# Substitutions at the interface of a nanobody with a Pseudomonas NYN domain-containing protein

Target, an NYN domain-containing protein from Pseudomonas (possibly one domain of it): MRTGIYVDSDNISSSGGSYMRYETLRRFYEASSVVTIAKAYHAFDEVLAEEKPEYANWHAAHVARIQGAGFRLLIKPVKRYNNDTGTSRKGNVDVELTVDVLTQADKLDRVVLVTGDGDFVALAQALQAKGVRVEVVAFKNISSDLVQIADVFLNAYLIPDILAGDAQPRDRVIQIMNVDLNGQRAFYSCLEQAPTSLSPDDPAWLRGELRLTKSMIDSRNFRPGKILAWRGRNADEQAFEVLATQRL

Starting nanobody (VHH, 123 residues): QLQLQESGPGLVKPSETLSLTCTVSGGSVDDNFFFWSWIRQPPGKGLEWIGHIYNSGYTDYNPSLENRVTISVDTSKNQFSLKLSSVTAADTAVYYCARTLWFLLDPLDFDYRGQGTLVTVSS

Folding the sequences together gives this model.
Amino acid sequence: MRTGIYVDSDNISSSGGSYMRYETLRRFYEASSVVTIAKAYHAFDEVLAEEKPEYANWHAAHVARIQGAGFRLLIKPVKRYNNDTGTSRKGNVDVELTVDVLTQADKLDRVVLVTGDGDFVALAQALQAKGVRVEVVAFKNISSDLVQIADVFLNAYLIPDILAGDAQPRDRVIQIMNVDLNGQRAFYSCLEQAPTSLSPDDPAWLRGELRLTKSMIDSRNFRPGKILAWRGRNADEQAFEVLATQRL
Amino acid sequence: QLQLQESGPGLVKPSETLSLTCTVSGGSVDDNFFFWSWIRQPPGKGLEWIGHIYNSGYTDYNPSLENRVTISVDTSKNQFSLKLSSVTAADTAVYYCARTLWFLLDPLDFDYRGQGTLVTVSS
């Protein structure tokens, strides 16, 4: 199976994935396929880099992470516009990404769109019409329409070791799949390693249940689609941090 | 130079909706390289990130507040706003609007902030 990975880097970086490890993302899909194309798309503001050394430093490290992971990186300059309210900045790589994917789709069995941007629904549908499997990966701010159209959606927090350094949730990351309030149980899924097949029953998917205390129920943090960092051995409310909410 | 100014009622009754507007001058809310953020500081406590809006309407909220929070932008007025529903006394705080840098890990890092407005939740 031939996989293309296409990263809307600015969408991901602004939506929970600023320190996403691109090598980890690539290796995750290499466990089940041959990744023949890996591309990332980034808009760079040269003027901001001159004004703010922290932006310049972040950008240099960002480029190094992407290229060091074997991704081809398209960098588009940001355009500045003056209007009645002052200067604004525009950088949009959606066209460049879409053109690349559509022109390369004939050589691919699976396209992984790494973005939450609902503007890509039309691209996903066009790929599916060509018989290409479309998978979507994102951390936060994910279009419900994009999730619904995708053949598979994966919340990126679930990918083991996906974030660098202090950005990585320190413990296990789980997704609440279903809740039985009468039985005071929540059912979850998590990954400790990359799946080696496309089966939803791949043994890489670990499943378990939590007993819900009264405080856990009252918190509303244990509902279908919640993405949680699980810190400790105890399954009380204090052991969990909500990372994101994804509607299923 | 960029300036941000909070406006809205300073007193809100319990169970009602807190509504604030931030007016931006010297820059555009349509600038999609920055987060337009709401932050609050309850009396005697540290700063708490409420959420932000960017790129023509994408939002991210503090998970502890997400069920009650709506942040929106009005590009024609160069404003962004906060609505926090079902308020209690625990929502009494000084509320700030801010421009924050999306490439920083700490959502409380900002390069510009308003002066703040006290909102008291009281019957």

Residues are numbered sequentially along each chain, without an antibody numbering scheme. The structures and all effects on binding come from a structure prediction model, so they are plausible estimates rather than measurements.

All three nanobody loops reach the site. CDR1 runs along target T85, S88, R89 and K90, with nanobody D30 and D31 facing the basic side chains. CDR2 meets target S14, D117, K140 and N141. CDR3 lies against a largely helical surface that includes target S13, S14, E54, Y55 and W58. Each mutant is made from the incumbent, the best design so far, and is compared with it.

## CDR2 and the surface around target D117 and K140

G57R is predicted to improve binding and gives a new incumbent. Nanobody G57 makes no consistent contact with the target, whereas arginine reaches target D117 and forms a salt bridge. The neighbouring nanobody Y58 stops resting against D117. The gain plausibly comes from giving this acidic residue a partner of opposite charge.

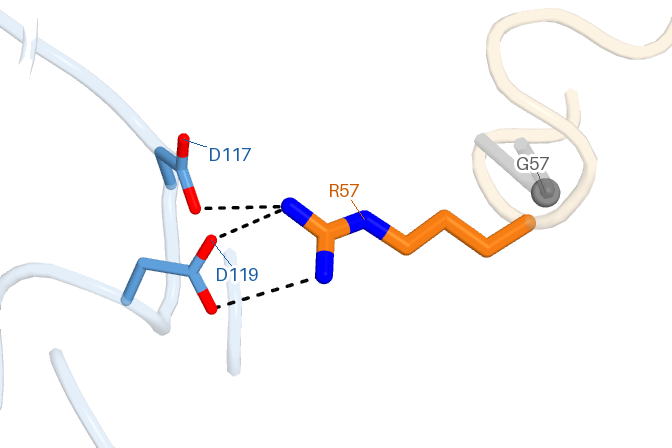
G57R is shown near target D117 and D119, with the old side chain in gray, the new one in orange and target residues in blue. The close-ups each come from a single predicted structure, whose polar contacts are dashed; the description keeps to bonds found in a majority of the models.

The double mutant S28T/Y58R is predicted to bind worse and is set aside. In CDR1, threonine sits against target S88 just as serine does. In CDR2, Y58 lies against target N141, while R58 hydrogen-bonds to the N141 backbone and forms a salt bridge with target D117. An arginine next to nanobody R57 may bring repulsion or compete for the same aspartate, although the loss cannot be assigned to either substitution alone.

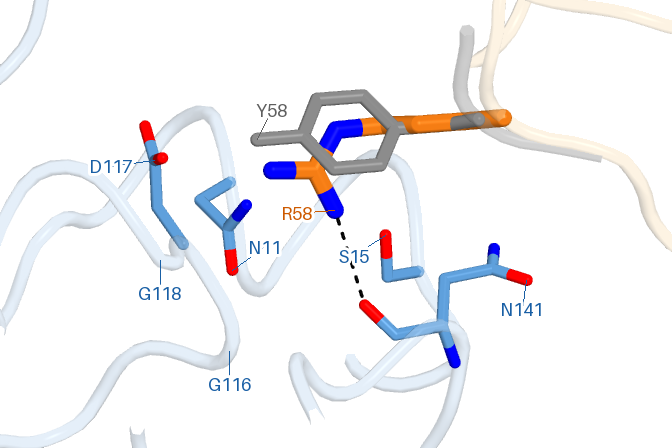
Y58R is shown among target residues including N11, D117 and N141.

D60Y is predicted to impair binding severely. The incumbent's D60 forms a salt bridge with target K140. Tyrosine removes the negative charge and adds a bulky ring, and the mutant cannot be placed on the target with confidence. Loss of the charge pair is a reasonable explanation, but there are no reliable new contacts to check it against.

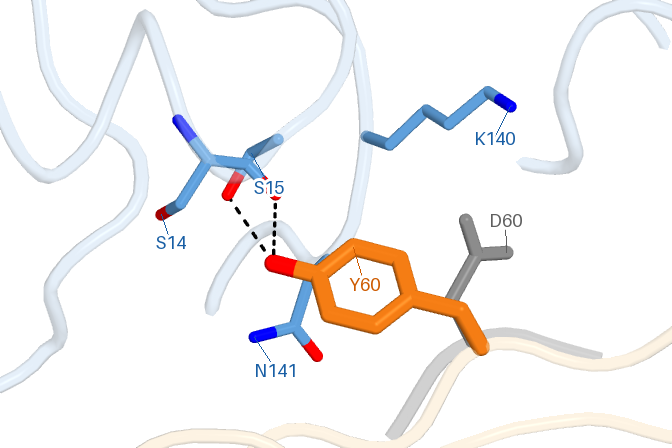
D60Y is shown with target S14, S15, K140 and N141.

## The CDR1 and CDR2 contact surfaces

F33M is predicted to leave binding about the same, and the incumbent keeps F33. This CDR1 phenylalanine nestles among target D45, Y55, V78 and R89. Methionine retains only Y55 and R89, and elsewhere framework P63 loses touch with target V242. A flexible hydrophobic side chain apparently does enough here to stand in for the ring.

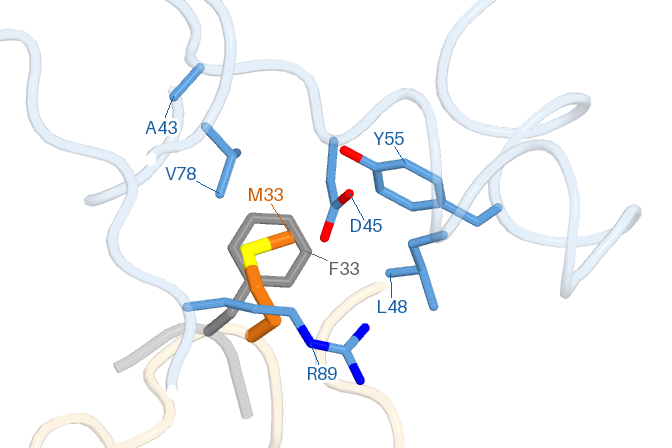
F33M is shown with surrounding target residues including D45, Y55, V78 and R89.

The D60W mutant is expected to be a far weaker binder. It gives up the aspartate that pairs with target K140 and, as with tyrosine, no dependable bound arrangement emerges. Both replacements are large and uncharged, so the results suggest a need for the charge, for a small side chain, or for both.

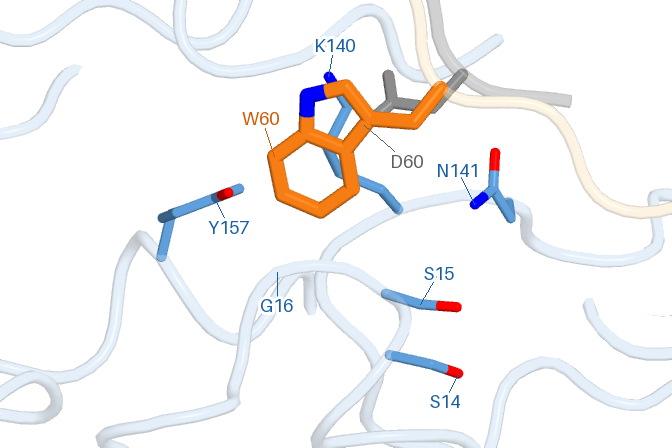
D60W is shown near target residues including K140, N141 and Y157.

S28Q is predicted to be harmless but brings no gain, and it is not kept. Nanobody S28 rests against target S88. The longer glutamine extends along target T85 through S88 and hydrogen-bonds to N83, T85 and the G86 backbone, while framework N78 loses its contact with T85. The added bonds may only repay the cost of ordering a flexible side chain and stripping water from it.

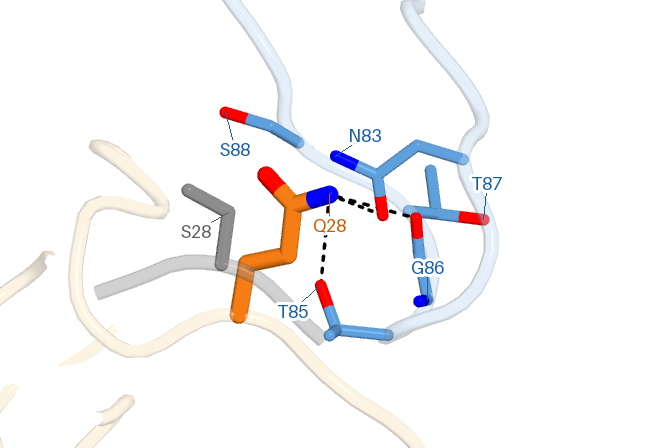
S28Q is shown alongside target N83 and T85 through S88.

Predicted binding is also essentially unchanged by D30Y, so D30 stays. The aspartate forms a salt bridge with target K90, and its backbone hydrogen-bonds to target S88. Tyrosine finds no lasting partner, and nanobody F33 loses contact with target D45 and Y55. The D30 salt bridge therefore seems to contribute little, as is common for charge pairs that must compete with water.

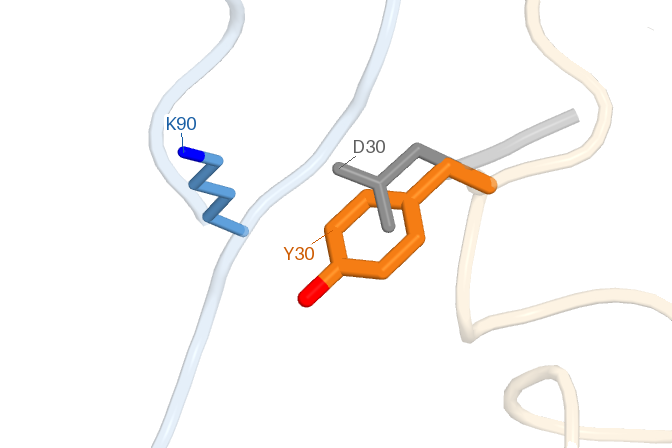
D30Y is shown next to target K90.

N32D/Y54H is predicted to bind better, and both substitutions pass into the incumbent. Nanobody D32 keeps the main-chain hydrogen bond that asparagine makes with target R89, and it also lies against target K90 and forms a salt bridge with it. In CDR2, Y54 rests on target S14, which the smaller histidine only grazes. Nanobody F33 again loses target D45 and Y55. The new charge pair, gained with almost no change in side-chain shape, is an appealing explanation, but neither substitution is tested alone.

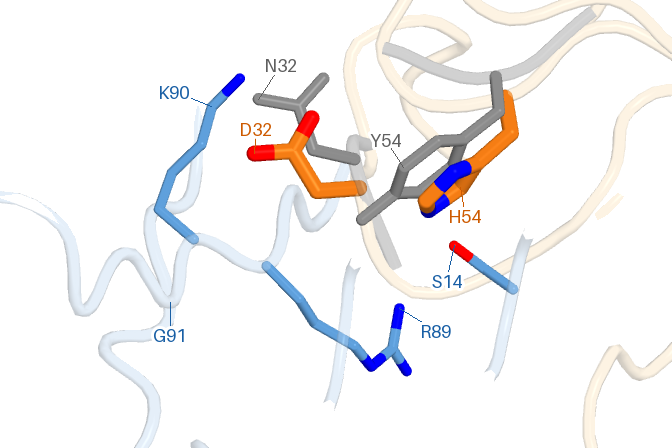
N32D and Y54H are shown with target S14, R89, K90 and G91.

## The start of CDR1 and the CDR3 aromatics

G27L/F103W makes no appreciable difference to predicted binding and is not carried forward. Leucine preserves the main-chain hydrogen bond between nanobody position 27 and target T85 but adds no contact of its own. In CDR3, F103 lies against target E54, Y55 and W58. Tryptophan keeps Y55 and W58 and exchanges E54 for target L48 and K52. Either ring may suit this aromatic patch, although opposing effects of the two substitutions cannot be excluded.

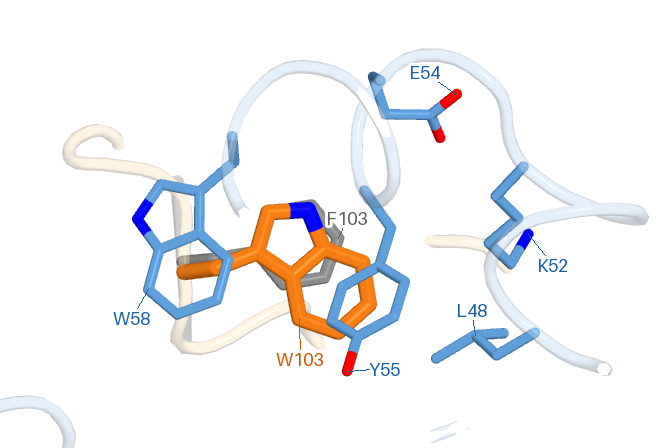
F103W is shown with target L48, K52, E54, Y55 and W58.

G27H is predicted to be helpful, and this mutant becomes the incumbent. The main-chain bond to target T85 persists, and histidine adds a hydrogen bond to the backbone of target T87. Further along CDR1, D32 gains a hydrogen bond to the backbone of target G91, while the D30 backbone loses its bond to target K90. Unlike glycine or leucine, histidine has a side chain that can hydrogen-bond, which may help CDR1 settle along this stretch of the target.

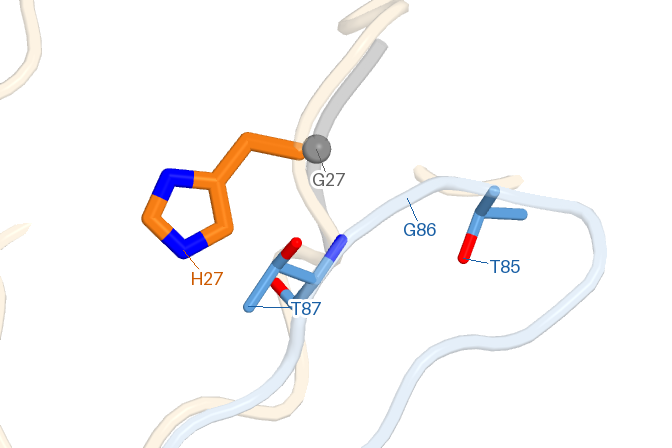
G27H is shown beside target T85, G86 and T87.

The W102Y mutant is expected to be a stronger binder and takes over as the incumbent. Tryptophan contacts target S14, L48 and Y55, whereas tyrosine sits against target S13, S14 and W58. Nanobody F33 picks up target D45 and L48 and leaves G91. The backbone of nanobody D30 regains its bond to target K90, and nanobody D111 fits less closely against target K52. The smaller ring may suit the space beside S13 and S14 better while leaving L48 available to F33.

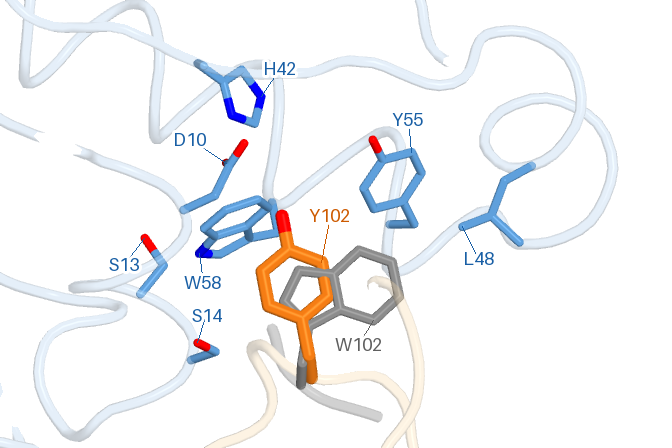
W102Y is shown among target residues including S13, S14, L48, Y55 and W58.

## CDR3 on the target helices and CDR1 along the target strand

Y102R is predicted to be very harmful. Arginine keeps the contact with target S14 but gives up S13 and W58, instead lying against target D10 and hydrogen-bonding to its backbone. Nearby, nanobody F103 loses target E54 and nanobody L105 loses target A167. New contacts from nanobody D31 to target S88 and from nanobody Y58 to target D117 do not make up the difference. A flexible, charged chain is probably a poor replacement for the broad ring surface that tyrosine and tryptophan both offer.

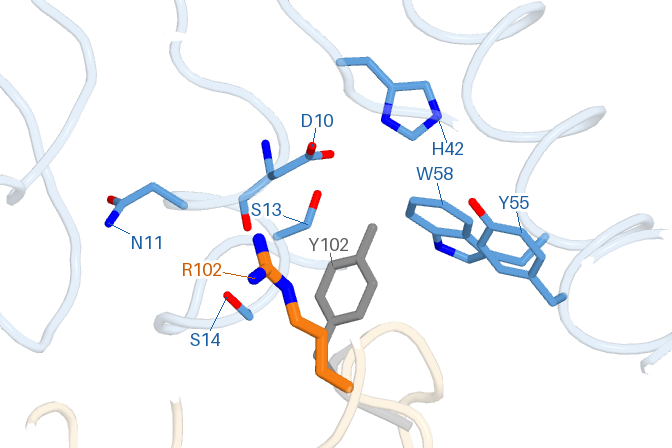
Y102R is shown with target residues including D10, S13, S14 and W58.

With F103D, the nanobody is predicted to bind far worse. The incumbent's F103 covers target E54, Y55 and W58, and its backbone hydrogen-bonds to target S18. The modelled placement of the mutant is too uncertain for its contacts to be read. On chemical grounds, aspartate offers little to the aromatic Y55 and W58 and could be repelled by E54, problems that neither phenylalanine nor tryptophan poses.

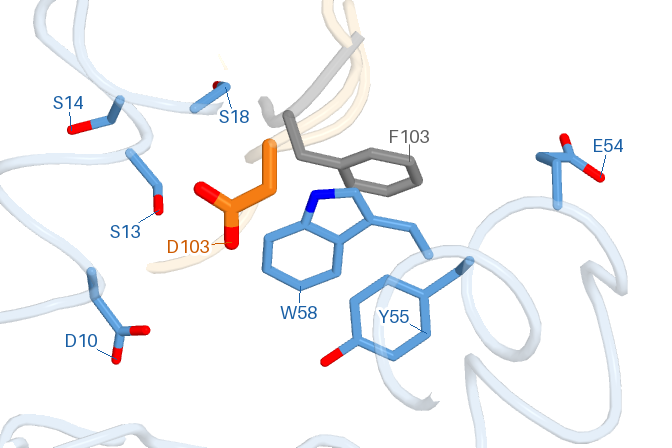
F103D is shown near target residues including S18, E54, Y55 and W58.

H27G/Y102S is predicted to impair binding greatly, leaving the incumbent in place. Nanobody position 27 keeps its main-chain bond to target T85 with either residue, and the histidine's earlier bond to target T87 is already absent from this incumbent. Serine at 102 only brushes target S13 and S14 and no longer reaches W58, while nanobody D31 gains a contact with target S88. Loss of the ring is the more visible change and agrees with Y102R, but the mutant also reverses a favorable substitution at 27, so both may contribute.

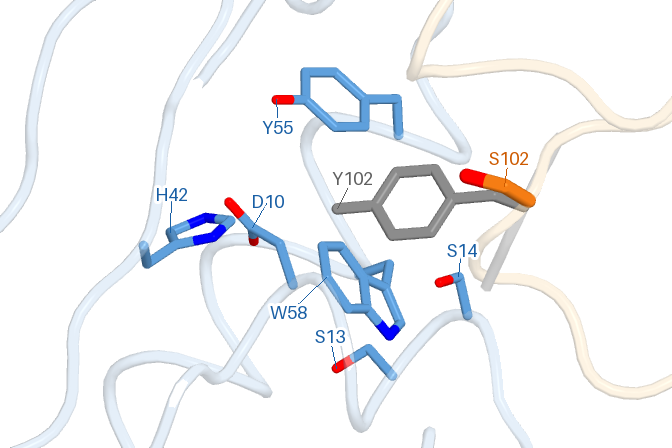
Y102S is shown with target residues including S13, S14 and W58.

The L101Q mutant is expected to be a much weaker binder and is discarded. Leucine lies against target K52 and E54, whereas glutamine touches only K52. The backbone of nanobody F103 loses its bond to target S18, nanobody F33 trades target L48 for A43, and the backbone of nanobody T59 gains a bond to target N141. Although K52 and E54 are charged, their side chains have nonpolar stems. Leucine may cover these and help hold CDR3 in shape in a way that polar glutamine cannot.

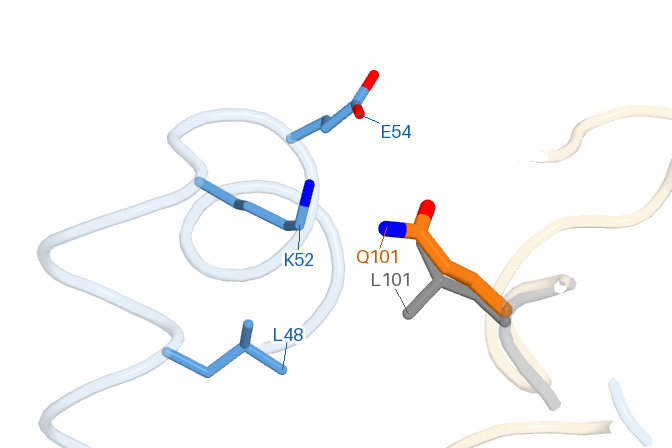
L101Q is shown with target L48, K52 and E54.

S28Q, now made in the current incumbent, is again predicted to be neutral and is not adopted. Serine touches target S88 and shares a main-chain hydrogen bond with target T87. Glutamine keeps both, spreads over target T85 through T87, and hydrogen-bonds to target N83 and the G86 backbone. Nanobody G26 also gains a main-chain bond to target T85. In both backgrounds, a richer set of contacts here does not translate into better predicted binding.

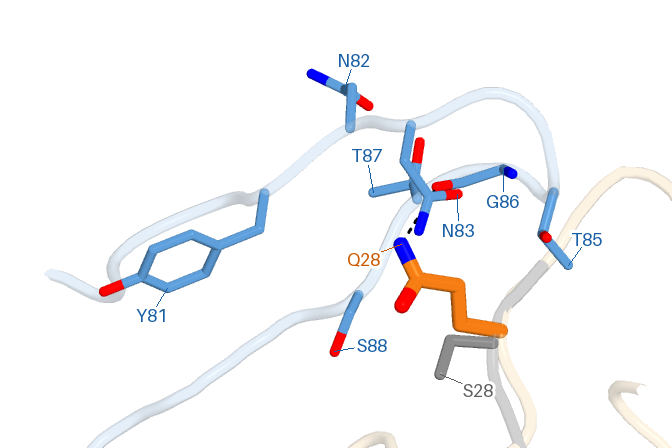
S28Q is shown along target residues including N83 and T85 through S88.

## The resulting interface

The best design overall is G27H/N32D/Y54H/G57R/W102Y. It is predicted to bind far better than the starting nanobody, and its interface is modelled with confidence.

Final nanobody: QLQLQESGPGLVKPSETLSLTCTVSGHSVDDDFFFWSWIRQPPGKGLEWIGHIHNSRYTDYNPSLENRVTISVDTSKNQFSLKLSSVTAADTAVYYCARTLYFLLDPLDFDYRGQGTLVTVSS

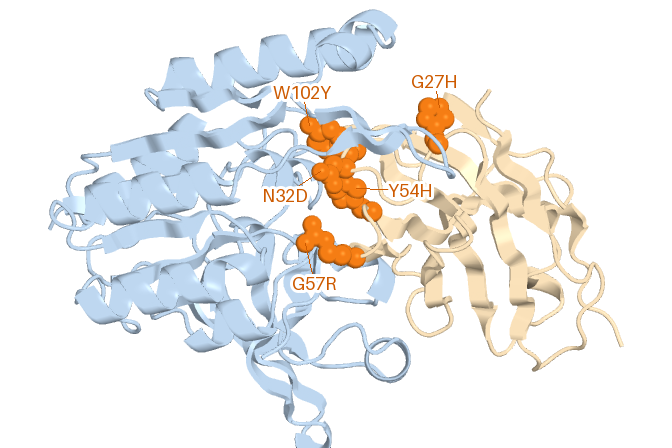
The whole final complex is shown with the target in pale blue, the nanobody in pale orange and the side chains that differ from the start as orange spheres.

## What the predictions favor on this target

In CDR3, the predictions favor a run of hydrophobic and aromatic side chains. L101 lies against target K52 and E54, Y102 against target S13, S14 and W58, and F103 against target E54, Y55 and W58. Tyrosine is preferred to tryptophan at 102, while tryptophan appears acceptable at 103, at least together with G27L.

In CDR2, they favor keeping the small, acidic D60 opposite target K140 and placing arginine at 57. In CDR1, they favor histidine at 27 and a backbone that hydrogen-bonds along target T85 to K90. Aspartate at nanobody 32, facing target K90, is supported only in combination with Y54H. The bonds first seen from R57 to target D117 and from H27 to target T87 are not among the final complex's contacts, so these preferences are clearer than their mechanisms.

Nanobody positions 28, 30 and 33 tolerate the single substitutions tried, whether contacts are added or removed. The predictions argue against S28T/Y58R and, much more strongly, against bulky aromatics at 60, glutamine at 101, arginine or probably serine at 102, and aspartate at 103.